The target is a cytoplasmic protein from Enterococcus, possibly a single domain of it.

Target sequence: MSIQECQQVIVSVEGKGDTKQHAFASALGDIQKKMMQESEVILRIEPVEVEVVKAVEKTYKERFLFFFFPRKRTSFHVVLEVTVNVTTLQANDVVFTQERTSDPDGVPIPVISKKIRT

Starting nanobody (VHH) sequence: EVQLVESGGGVVQPGGSLRLSCAASGFTDSIGSMYWYRQAAGIERELIASISVSGTPIYVDSVKGRFTISRDNSENTMYLQMNSLRAEDTGLYYCATDLLGSPPGGRVWGQGTLVTVSS

Folding the sequences together gives this model.
């Protein structure tokens, strides 16, 4: 019996970086934060389609007092809409085995385990 | 600051229809993908539909064919047309959107609108 469920959703994410690759990586890393749910354990998030909504290269120059001494700085910003397949575990469907311990922080005492099916 | 306000909830008989609205206020050009979630009593909030900026919808299986998500970007409003309602559709319906131009991981939630399906 599988306790896994899979669903598909579109998420909007954004990222910034000093290279194009870092900006995209930052945005893709944001997906997990966007997909958090209180009661679900996320097993896997699989991006299956990426749409670029915004891609901006920002360049600015630094100047010193009294003299212009340009120093090019480049930053990349992307906004993506990513279609993801999310696989979750239905933890509430799992039957837990009871164990007793003499101390909340102590080593568990070995007991003969019984599976209780309810 | 973006705020989301849901409306359109109410009491309806099984087989009936409702249309929910979610209006975004505070600014108009930073709304990304939008979502509908629902929460039945004693159960965790669940995603039921999402819609991209371009209007591409995705639904969970339990609502496919019965619910239609749409959005009007000129009004910054999202809609959920709910048809063939069932008792299990009863719950508090939330809209949400991803914040753009803010720290990563940000999402804005509405306060919810109640839908009750009872005979």
């Amino acid at each position: 019996m599988s306790i896994q469920e899979c669903q598909q959703v579109i998420v909007s994410v954004e990222g910034k970086g000093d290279t194009k690759q870092h900006a995209f990586a930052s945005a893709l890393g944001d997906i997990q934060k966007k997909m958090m749910q209180e009661s679900e354990v996320i097993l896997r998030i699989e991006p299956v389609e990426v749409e670029v909504v915004k891609a901006v290269e920002k360049t600015y120059k630094e100047r010193f007092l009294f003299f212009f001494f340009p120093r090019k700085r480049t930053s990349f910003h992307v906004v993506l809409e990513v279609t993801v397949n999310v696989t979750t575990l239905q933890a509430n469907d799992v039957v837990f085995t009871q164990e007793r311990t003499s101390d909340p922080d102590g080593v568990p005492i070995p007991v003969i385990s019984k599976k209780i099916r309810t | 600051e973006v705020q989301l306000v849901e409306s359109g909830g109410g009491v309806v008989q099984p087989g009936g229809s409702l249309r929910l609205s979610c209006a975004a206020s505070g600014f108009t050009d930073s709304i990304g993908s939008m979502y509908w979630y629902r929460q039945a009593a004693g159960i965790e909030r669940e995603l039921i539909a999402s819609i991209s900026v371009s209007g591409t919808p995705i639904y969970v299986d339990s609502v496919k064919g019965r619910f239609t998500i749409s959005r009007d970007n000129s009004e910054n409003t999202m809609y959920l047309q709910m048809n063939s309602l069932r008792a299990e559709d009863t719950g508090l319906y939330y809209c949400a959107t991803d914040l753009l131009g803010s720290p990563p991981g940000g999402r804005v939630w509405g306060q919810g609108t109640l839908v009750t399906v009872s005979s």

Every structure and every verdict on binding here is computed rather than measured.

## Round 1: D98K

The replacement D98K, in the binder's CDR3, is predicted to be harmful relative to the starting design. It exchanges a short acidic side chain for a long basic one. Neither version has a reliable placement on the target, so contacts cannot explain the difference.

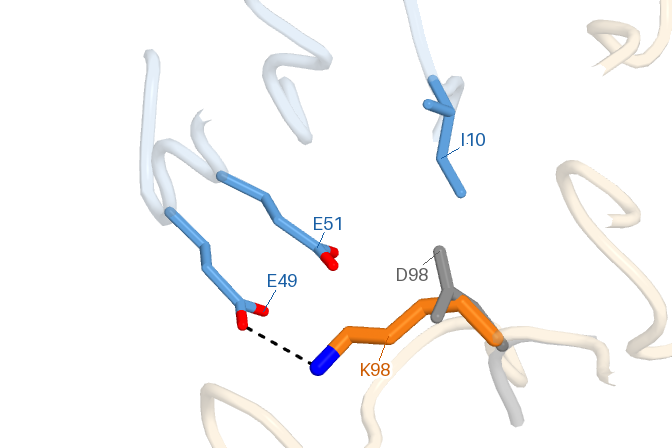
D98K near target I10, E49 and E51, with the old binder laid onto the new pose, the old side chain gray, the new one orange and target residues blue. The close-ups each come from a single predicted structure, whose polar contacts are dashed; the description keeps to bonds found in a majority of the models.

## Round 2: L99E

One position along CDR3, L99E is also predicted to be harmful. A hydrophobic side chain gives way to a carboxylate, which is costly to bury without a partner. The binding geometry remains uncertain, so whether that cost applies here is unknown.

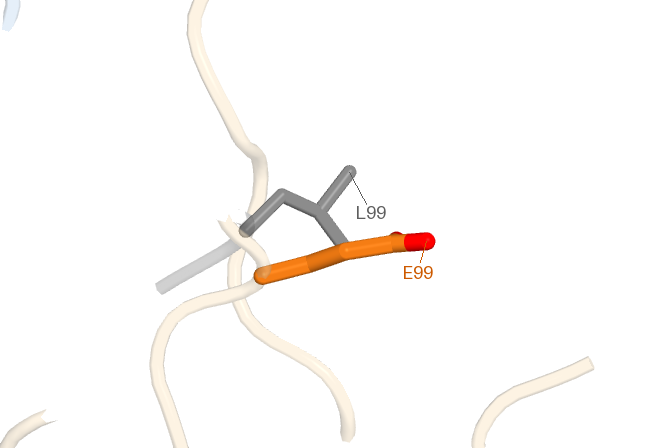
L99E, with no target residue near enough to be drawn.

## Round 3: S33Y and G101N

Together, S33Y in CDR1 and G101N in CDR3 are predicted to be harmful. The first adds an aromatic ring, and the second removes the backbone freedom of glycine. No dependable complex emerges, and the two effects cannot be separated.

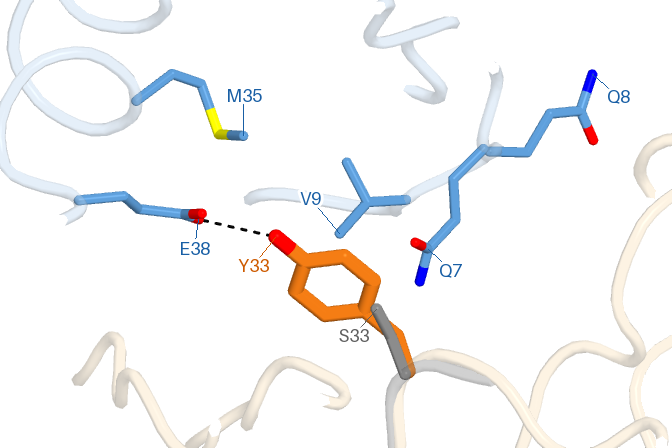
S33Y near target Q7, Q8, V9, M35 and E38, with the old binder laid onto the new pose.

## Round 4: G101Y

Made alone in CDR3, G101Y is predicted to be harmful. Tyrosine is bulky and allows fewer backbone conformations than glycine. The loop may need a small or flexible residue here, but without a trustworthy structure that is conjecture.

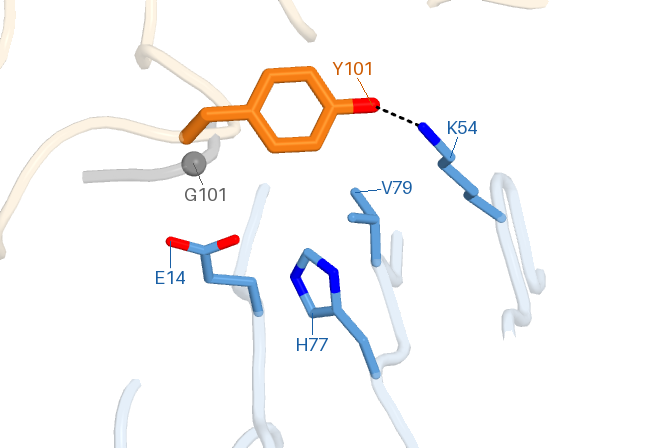
G101Y with target E14, K54, H77 and V79.

## Round 5: I58Y

In CDR2, I58Y is predicted to be harmful. A branched aliphatic side chain becomes a larger ring with a polar tip, and the binder still finds no definite position on the target. The starting sequence remains the best design so far.

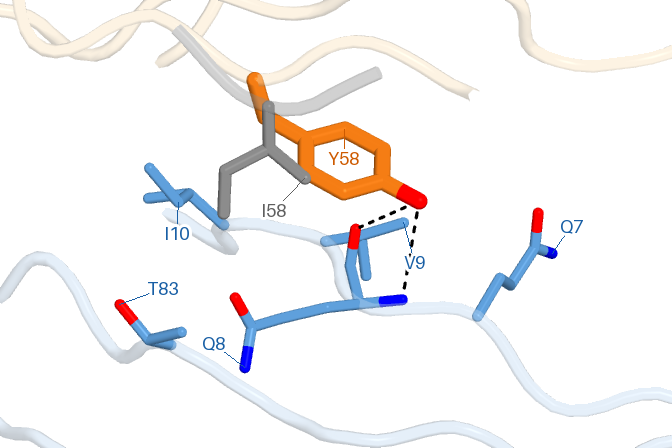
I58Y beside target Q7, Q8, V9, I10 and T83.

## Round 6: S33T and T56R

The pairing of S33T in CDR1 with T56R in CDR2 is predicted to be helpful. The binder, previously without a settled placement, now sits against the target's strands. Its T33 rests on target I10, hydrogen-bonds through its backbone to target S12, and uses its hydroxyl to bond with target S12 and E81. Binder R56 forms a salt bridge with target E51 and a hydrogen bond with target T83.

Threonine keeps the hydroxyl of serine and adds a methyl group that may suit the nearby isoleucine, while arginine complements an acidic patch. Either could account for the gain, and both are carried forward.

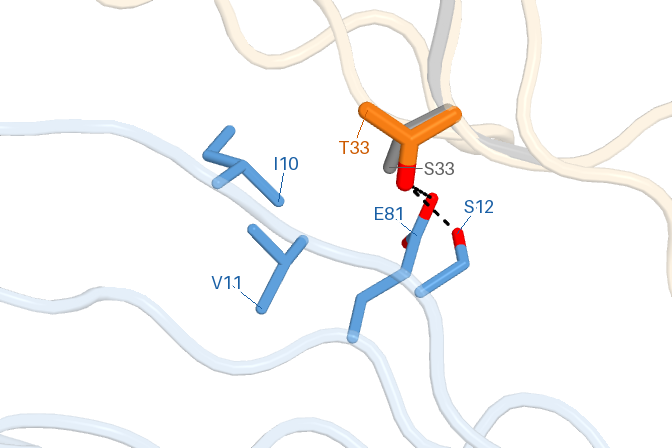
S33T among target I10, V11, S12 and E81.

## Round 7: I58N

Against the new best design so far, I58N in CDR2 is predicted to be strongly harmful. Binder I58 lies against target Q8, I10 and T83, and with asparagine the complex is no longer well defined. A polar amide is probably a poor cover for the hydrophobic side chain of target I10.

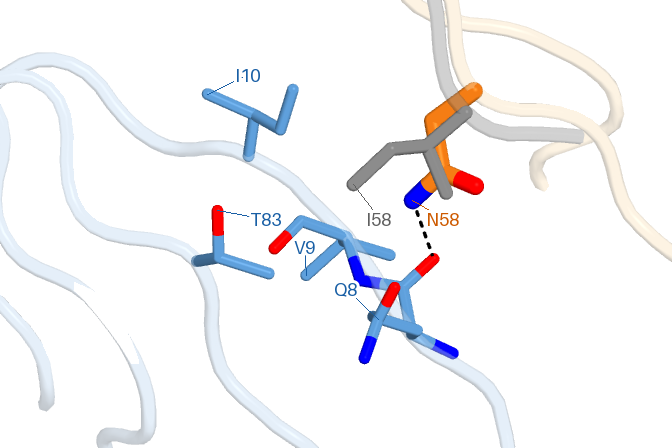
I58N facing target Q8, V9, I10 and T83.

## Round 8: R56Y

The CDR2 replacement R56Y is predicted to be harmful. Arginine pairs with target E51 and hydrogen-bonds to target T83, whereas the tyrosine variant cannot be placed reliably. Tyrosine can donate a hydrogen bond but has no positive charge, which suggests that charge matters here.

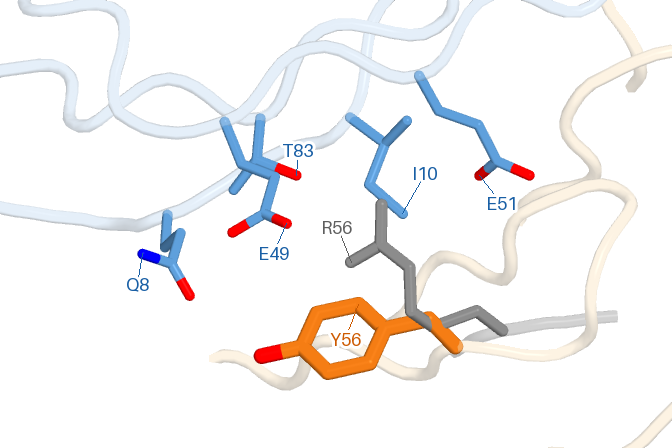
R56Y with target Q8, I10, E49, E51 and T83.

## Round 9: Y35R

Y35R, in CDR1, is predicted to be harmful. Binder Y35 lies over target V9 and I10 and hydrogen-bonds to the backbone of the latter. With arginine, the binding geometry becomes uncertain. A flexible, charged chain probably fits this hydrophobic stretch of strand less well than a rigid ring.

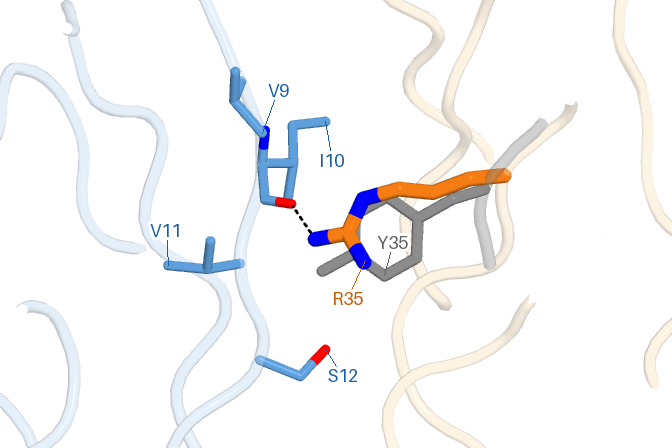
Y35R along target V9, I10, V11 and S12.

## Round 10: Y35F and R107N

Combining Y35F in CDR1 with R107N in CDR3 is predicted to be harmful. Phenylalanine lacks the hydroxyl that bonds to the backbone of target I10, and asparagine cannot reproduce the salt bridge from binder R107 to target E38. No clear binding mode survives, and either loss could be responsible.

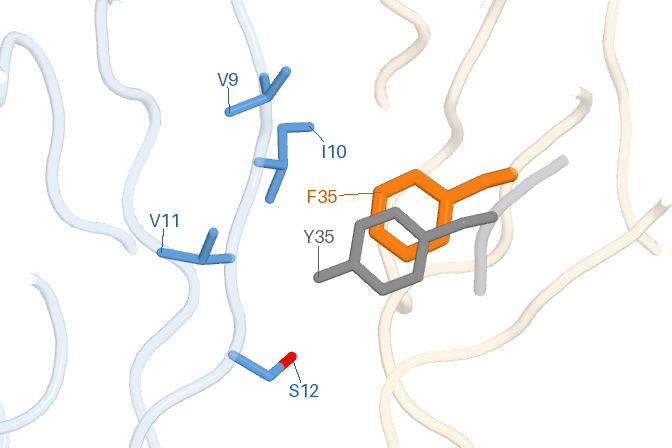
Y35F beside target V9, I10, V11 and S12.

## Round 11: R56L and G101K

R56L in CDR2 and G101K in CDR3 are jointly predicted to be harmful. Leucine cannot make arginine's polar links to target E51 and T83. Lysine adds a long side chain where the backbone of binder G101 bonds to target E14. The variant has no dependable placement, and although both positions have already proved sensitive, neither can be singled out.

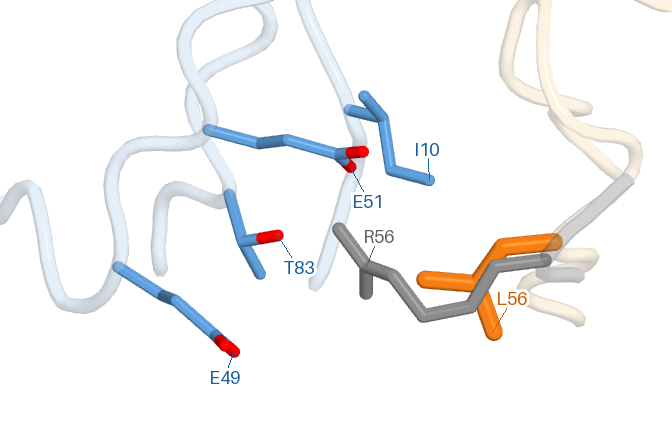
R56L near target I10, E49, E51 and T83.

## Round 12: V53T and S54R

The neighbouring CDR2 replacements V53T and S54R are predicted to be helpful. Binder T53 keeps valine's packing and backbone hydrogen bond with target E81, and its hydroxyl adds a bond to the same residue. At binder position 54, a hydrogen bond to target E51 becomes a salt bridge. Elsewhere, binder T33 gains a bond to the backbone of target S12, and binder S52 settles against target I10.

Both new side chains plausibly suit the glutamates on these strands, though their shares of the gain are not separated. Both enter the best design so far.

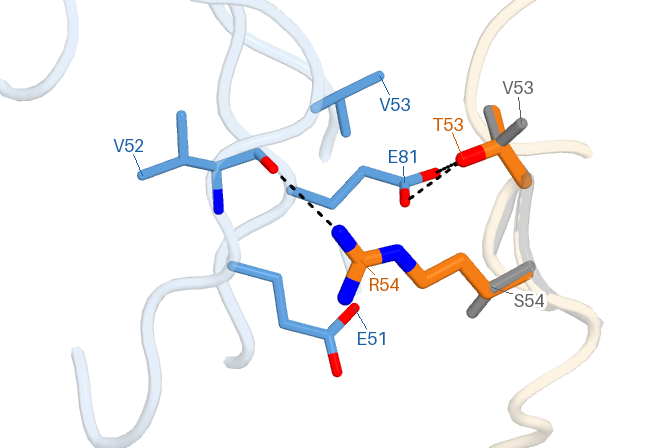
V53T and S54R with target E51, V52, V53 and E81.

## Round 13: T33S and R54S

Restoring serine through T33S in CDR1 and R54S in CDR2 is predicted to be harmless, leaving the design about level. Binder S33 keeps the contacts with target I10, S12 and E81, apart from the bond to the S12 backbone. Binder S54 only grazes target E51 and E81, so its salt bridge is gone, as is the one between binder D98 and target K34.

These bridges and the methyl of binder T33 thus appear dispensable in this setting, which hints that V53T matters in round 12. Neither reversion is kept.

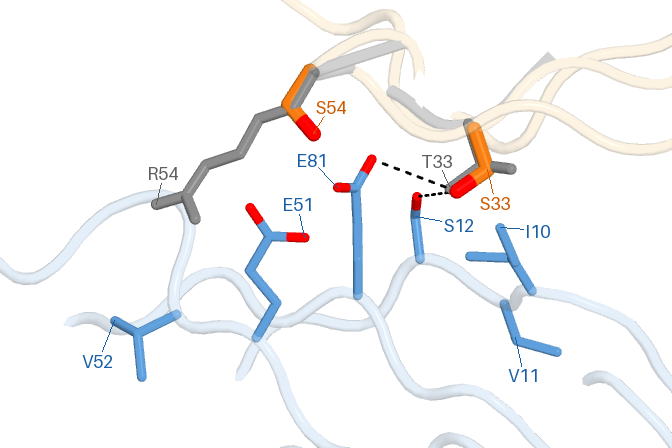
T33S and R54S with target I10, S12, E51 and E81.

## Round 14: Y35K and R54V

Introduced together, Y35K in CDR1 and R54V in CDR2 are predicted to be harmful. Lysine still touches target V9 and bonds to the backbone of target I10, but no longer packs against I10. Valine makes only glancing contact with target E51. The binder's framework gains contacts around target E38 and S39 but loses the hydrogen bond from its E44 to S39, while binder S52 and D98 lose their links to target I10 and K34, respectively.

Since round 13 tolerates the loss of binder R54, the missing ring is the likelier cause, though it is not isolated.

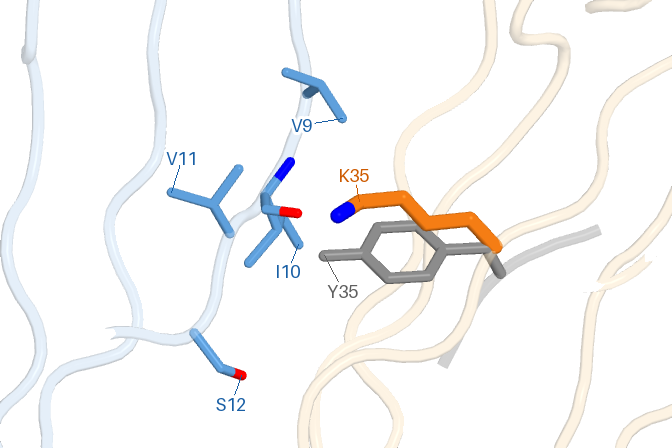
Y35K against target V9, I10, V11 and S12.

## Round 15: I58A and L99V

Shortening two side chains, with I58A in CDR2 and L99V in CDR3, is predicted to be harmless but brings no gain. Alanine stays against target Q8 and I10 while losing T83, and binder V60 picks up target Q7. Binder position 99 gives up only a marginal contact with target K34.

Alongside the tyrosine and asparagine results, obtained in earlier designs, this suggests that binder position 58 needs aliphatic character more than bulk. The pair is not carried forward.

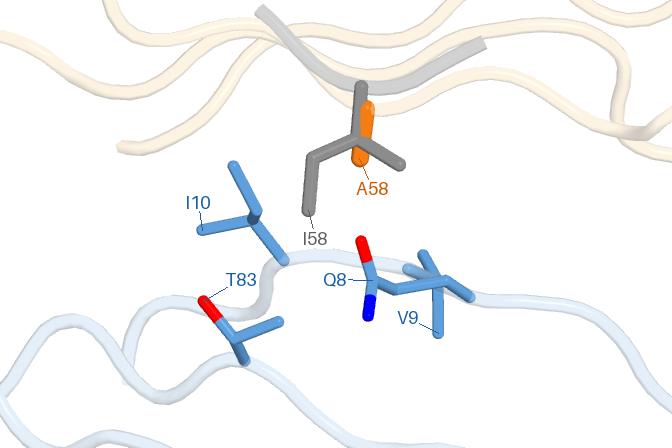
I58A facing target Q8, V9, I10 and T83.

## Round 16: S50Y and S52G

Within CDR2, the combination of S50Y and S52G is predicted to be very harmful. Binder S50 hydrogen-bonds to the backbone of target I10, and binder S52 nestles against the same residue. After the change, no reliable complex is found. Tyrosine may crowd this close approach, or glycine may loosen the loop.

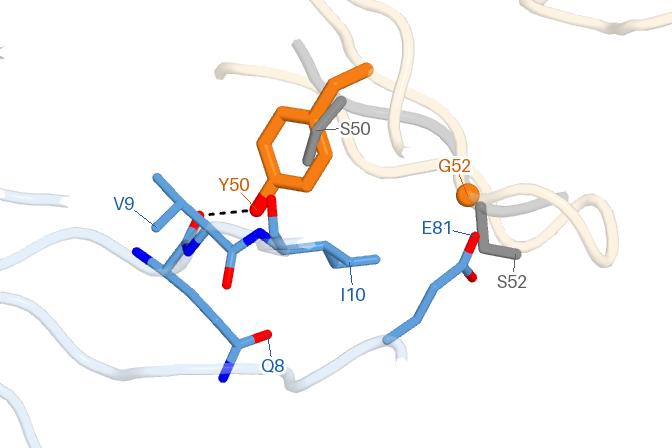
S50Y and S52G near target Q8, V9, I10 and E81.

## Round 17: G105L

G105L in CDR3 is predicted to be harmless, with essentially no net effect. Leucine leans on target K34, which glycine scarcely reaches, and binder Y37 gains packing against target E38. Binder T33 meanwhile loses its bond to the backbone of target S12. Covering a flexible lysine on the helix may be worth little, and glycine stays.

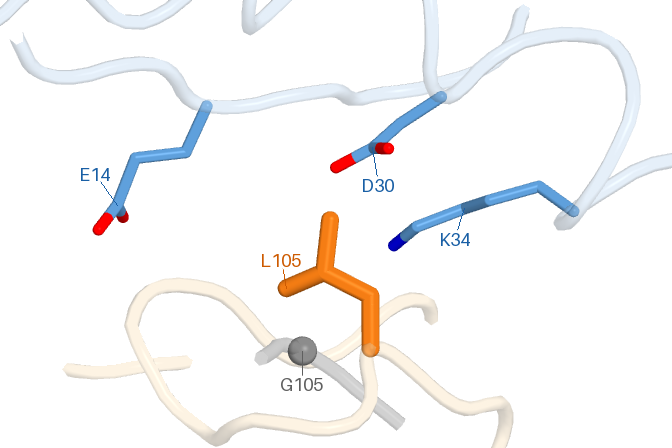
G105L with target E14, D30 and K34.

## Round 18: G32L

In CDR1, G32L is predicted to be strongly helpful. Glycine only brushes target S12 and E81, whereas leucine packs against target S12 and V79. It probably fills vacant space over the strands and shields the hydrophobic valine from water.

The gain comes despite losing the bond from binder T33 to the target S12 backbone, the packing of binder S52 on target I10, and a salt bridge from binder R56 to target E49. As the only replacement, G32L earns the credit and joins the best design so far.

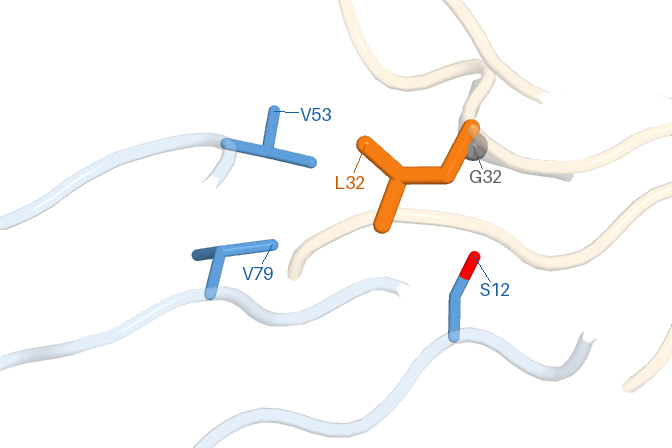
G32L beside target S12, V53 and V79.

## Round 19: T33S and D98P

T33S in CDR1 together with D98P in CDR3 is predicted to be severely harmful. Serine keeps hydrogen bonds to target S12 and E81, in altered form, but leaves target I10. Proline still touches target S12, yet loses aspartate's bond to that residue's backbone and its salt bridge with target K34. Binder L100 gains packing along target S12, V13 and E14, while binder L32, Y35 and Y37 lose contacts with target S12, V9 and E38, respectively.

Because T33S is tolerated in round 13, a proline-driven distortion of CDR3 is the more plausible cause, although the backgrounds differ. Neither replacement is kept.

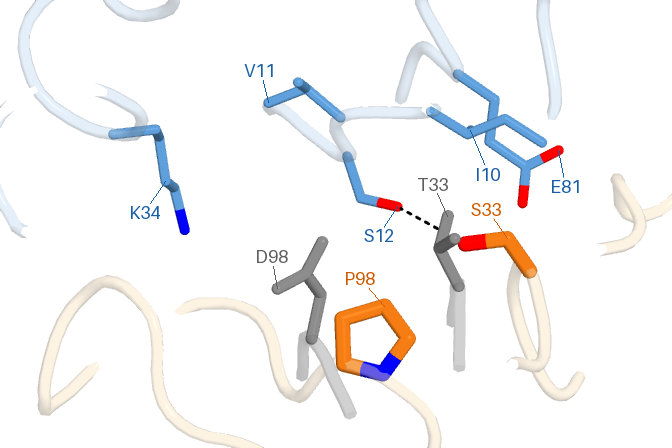
T33S and D98P with target I10, V11, S12, K34 and E81.

## The resulting design

The best design overall carries G32L, S33T, V53T, S54R and T56R, and is predicted to bind far better than the start, with a confidently modelled interface.

Final sequence: EVQLVESGGGVVQPGGSLRLSCAASGFTDSILTMYWYRQAAGIERELIASISTRGRPIYVDSVKGRFTISRDNSENTMYLQMNSLRAEDTGLYYCATDLLGSPPGGRVWGQGTLVTVSS

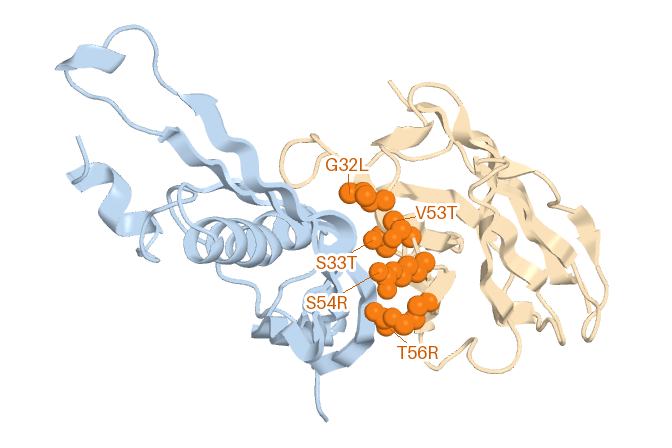
The whole final complex, with the target pale blue, the binder pale orange and the side chains that differ from the start as orange spheres.

## What the target asks of a binder

The predictions favor a binder that covers the target's strands with nonpolar side chains and hydrogen-bonds to their exposed backbone. Leucine at binder position 32, over target S12 and V79, gives the clearest single gain. Tyrosine at binder position 35 supplies both packing and a backbone bond at target I10, and an aliphatic residue at position 58 covers target Q8 and I10.

Around this core, the favored design places small hydroxyl side chains at binder positions 33, 50 and 53, serving target S12, E81 and the I10 backbone. Arginine is preferred at binder position 56, although it ends with only a hydrogen bond to target T83, while the bridge from binder R54 to target E51 appears optional. Binder D98 and R107 meet opposite charges at target K34 and E38, and the backbone of binder G101 reaches target E14. Framework residues Y37, E44 and L47 extend the interface to target E38, S39 and V9.

The predictions disfavor a basic residue at binder position 35, an amide or aromatic ring at 58, and tyrosine at 56 or 101. On the weaker evidence of paired replacements, they also argue against bulk at binder position 50, glycine at 52 and proline at 98.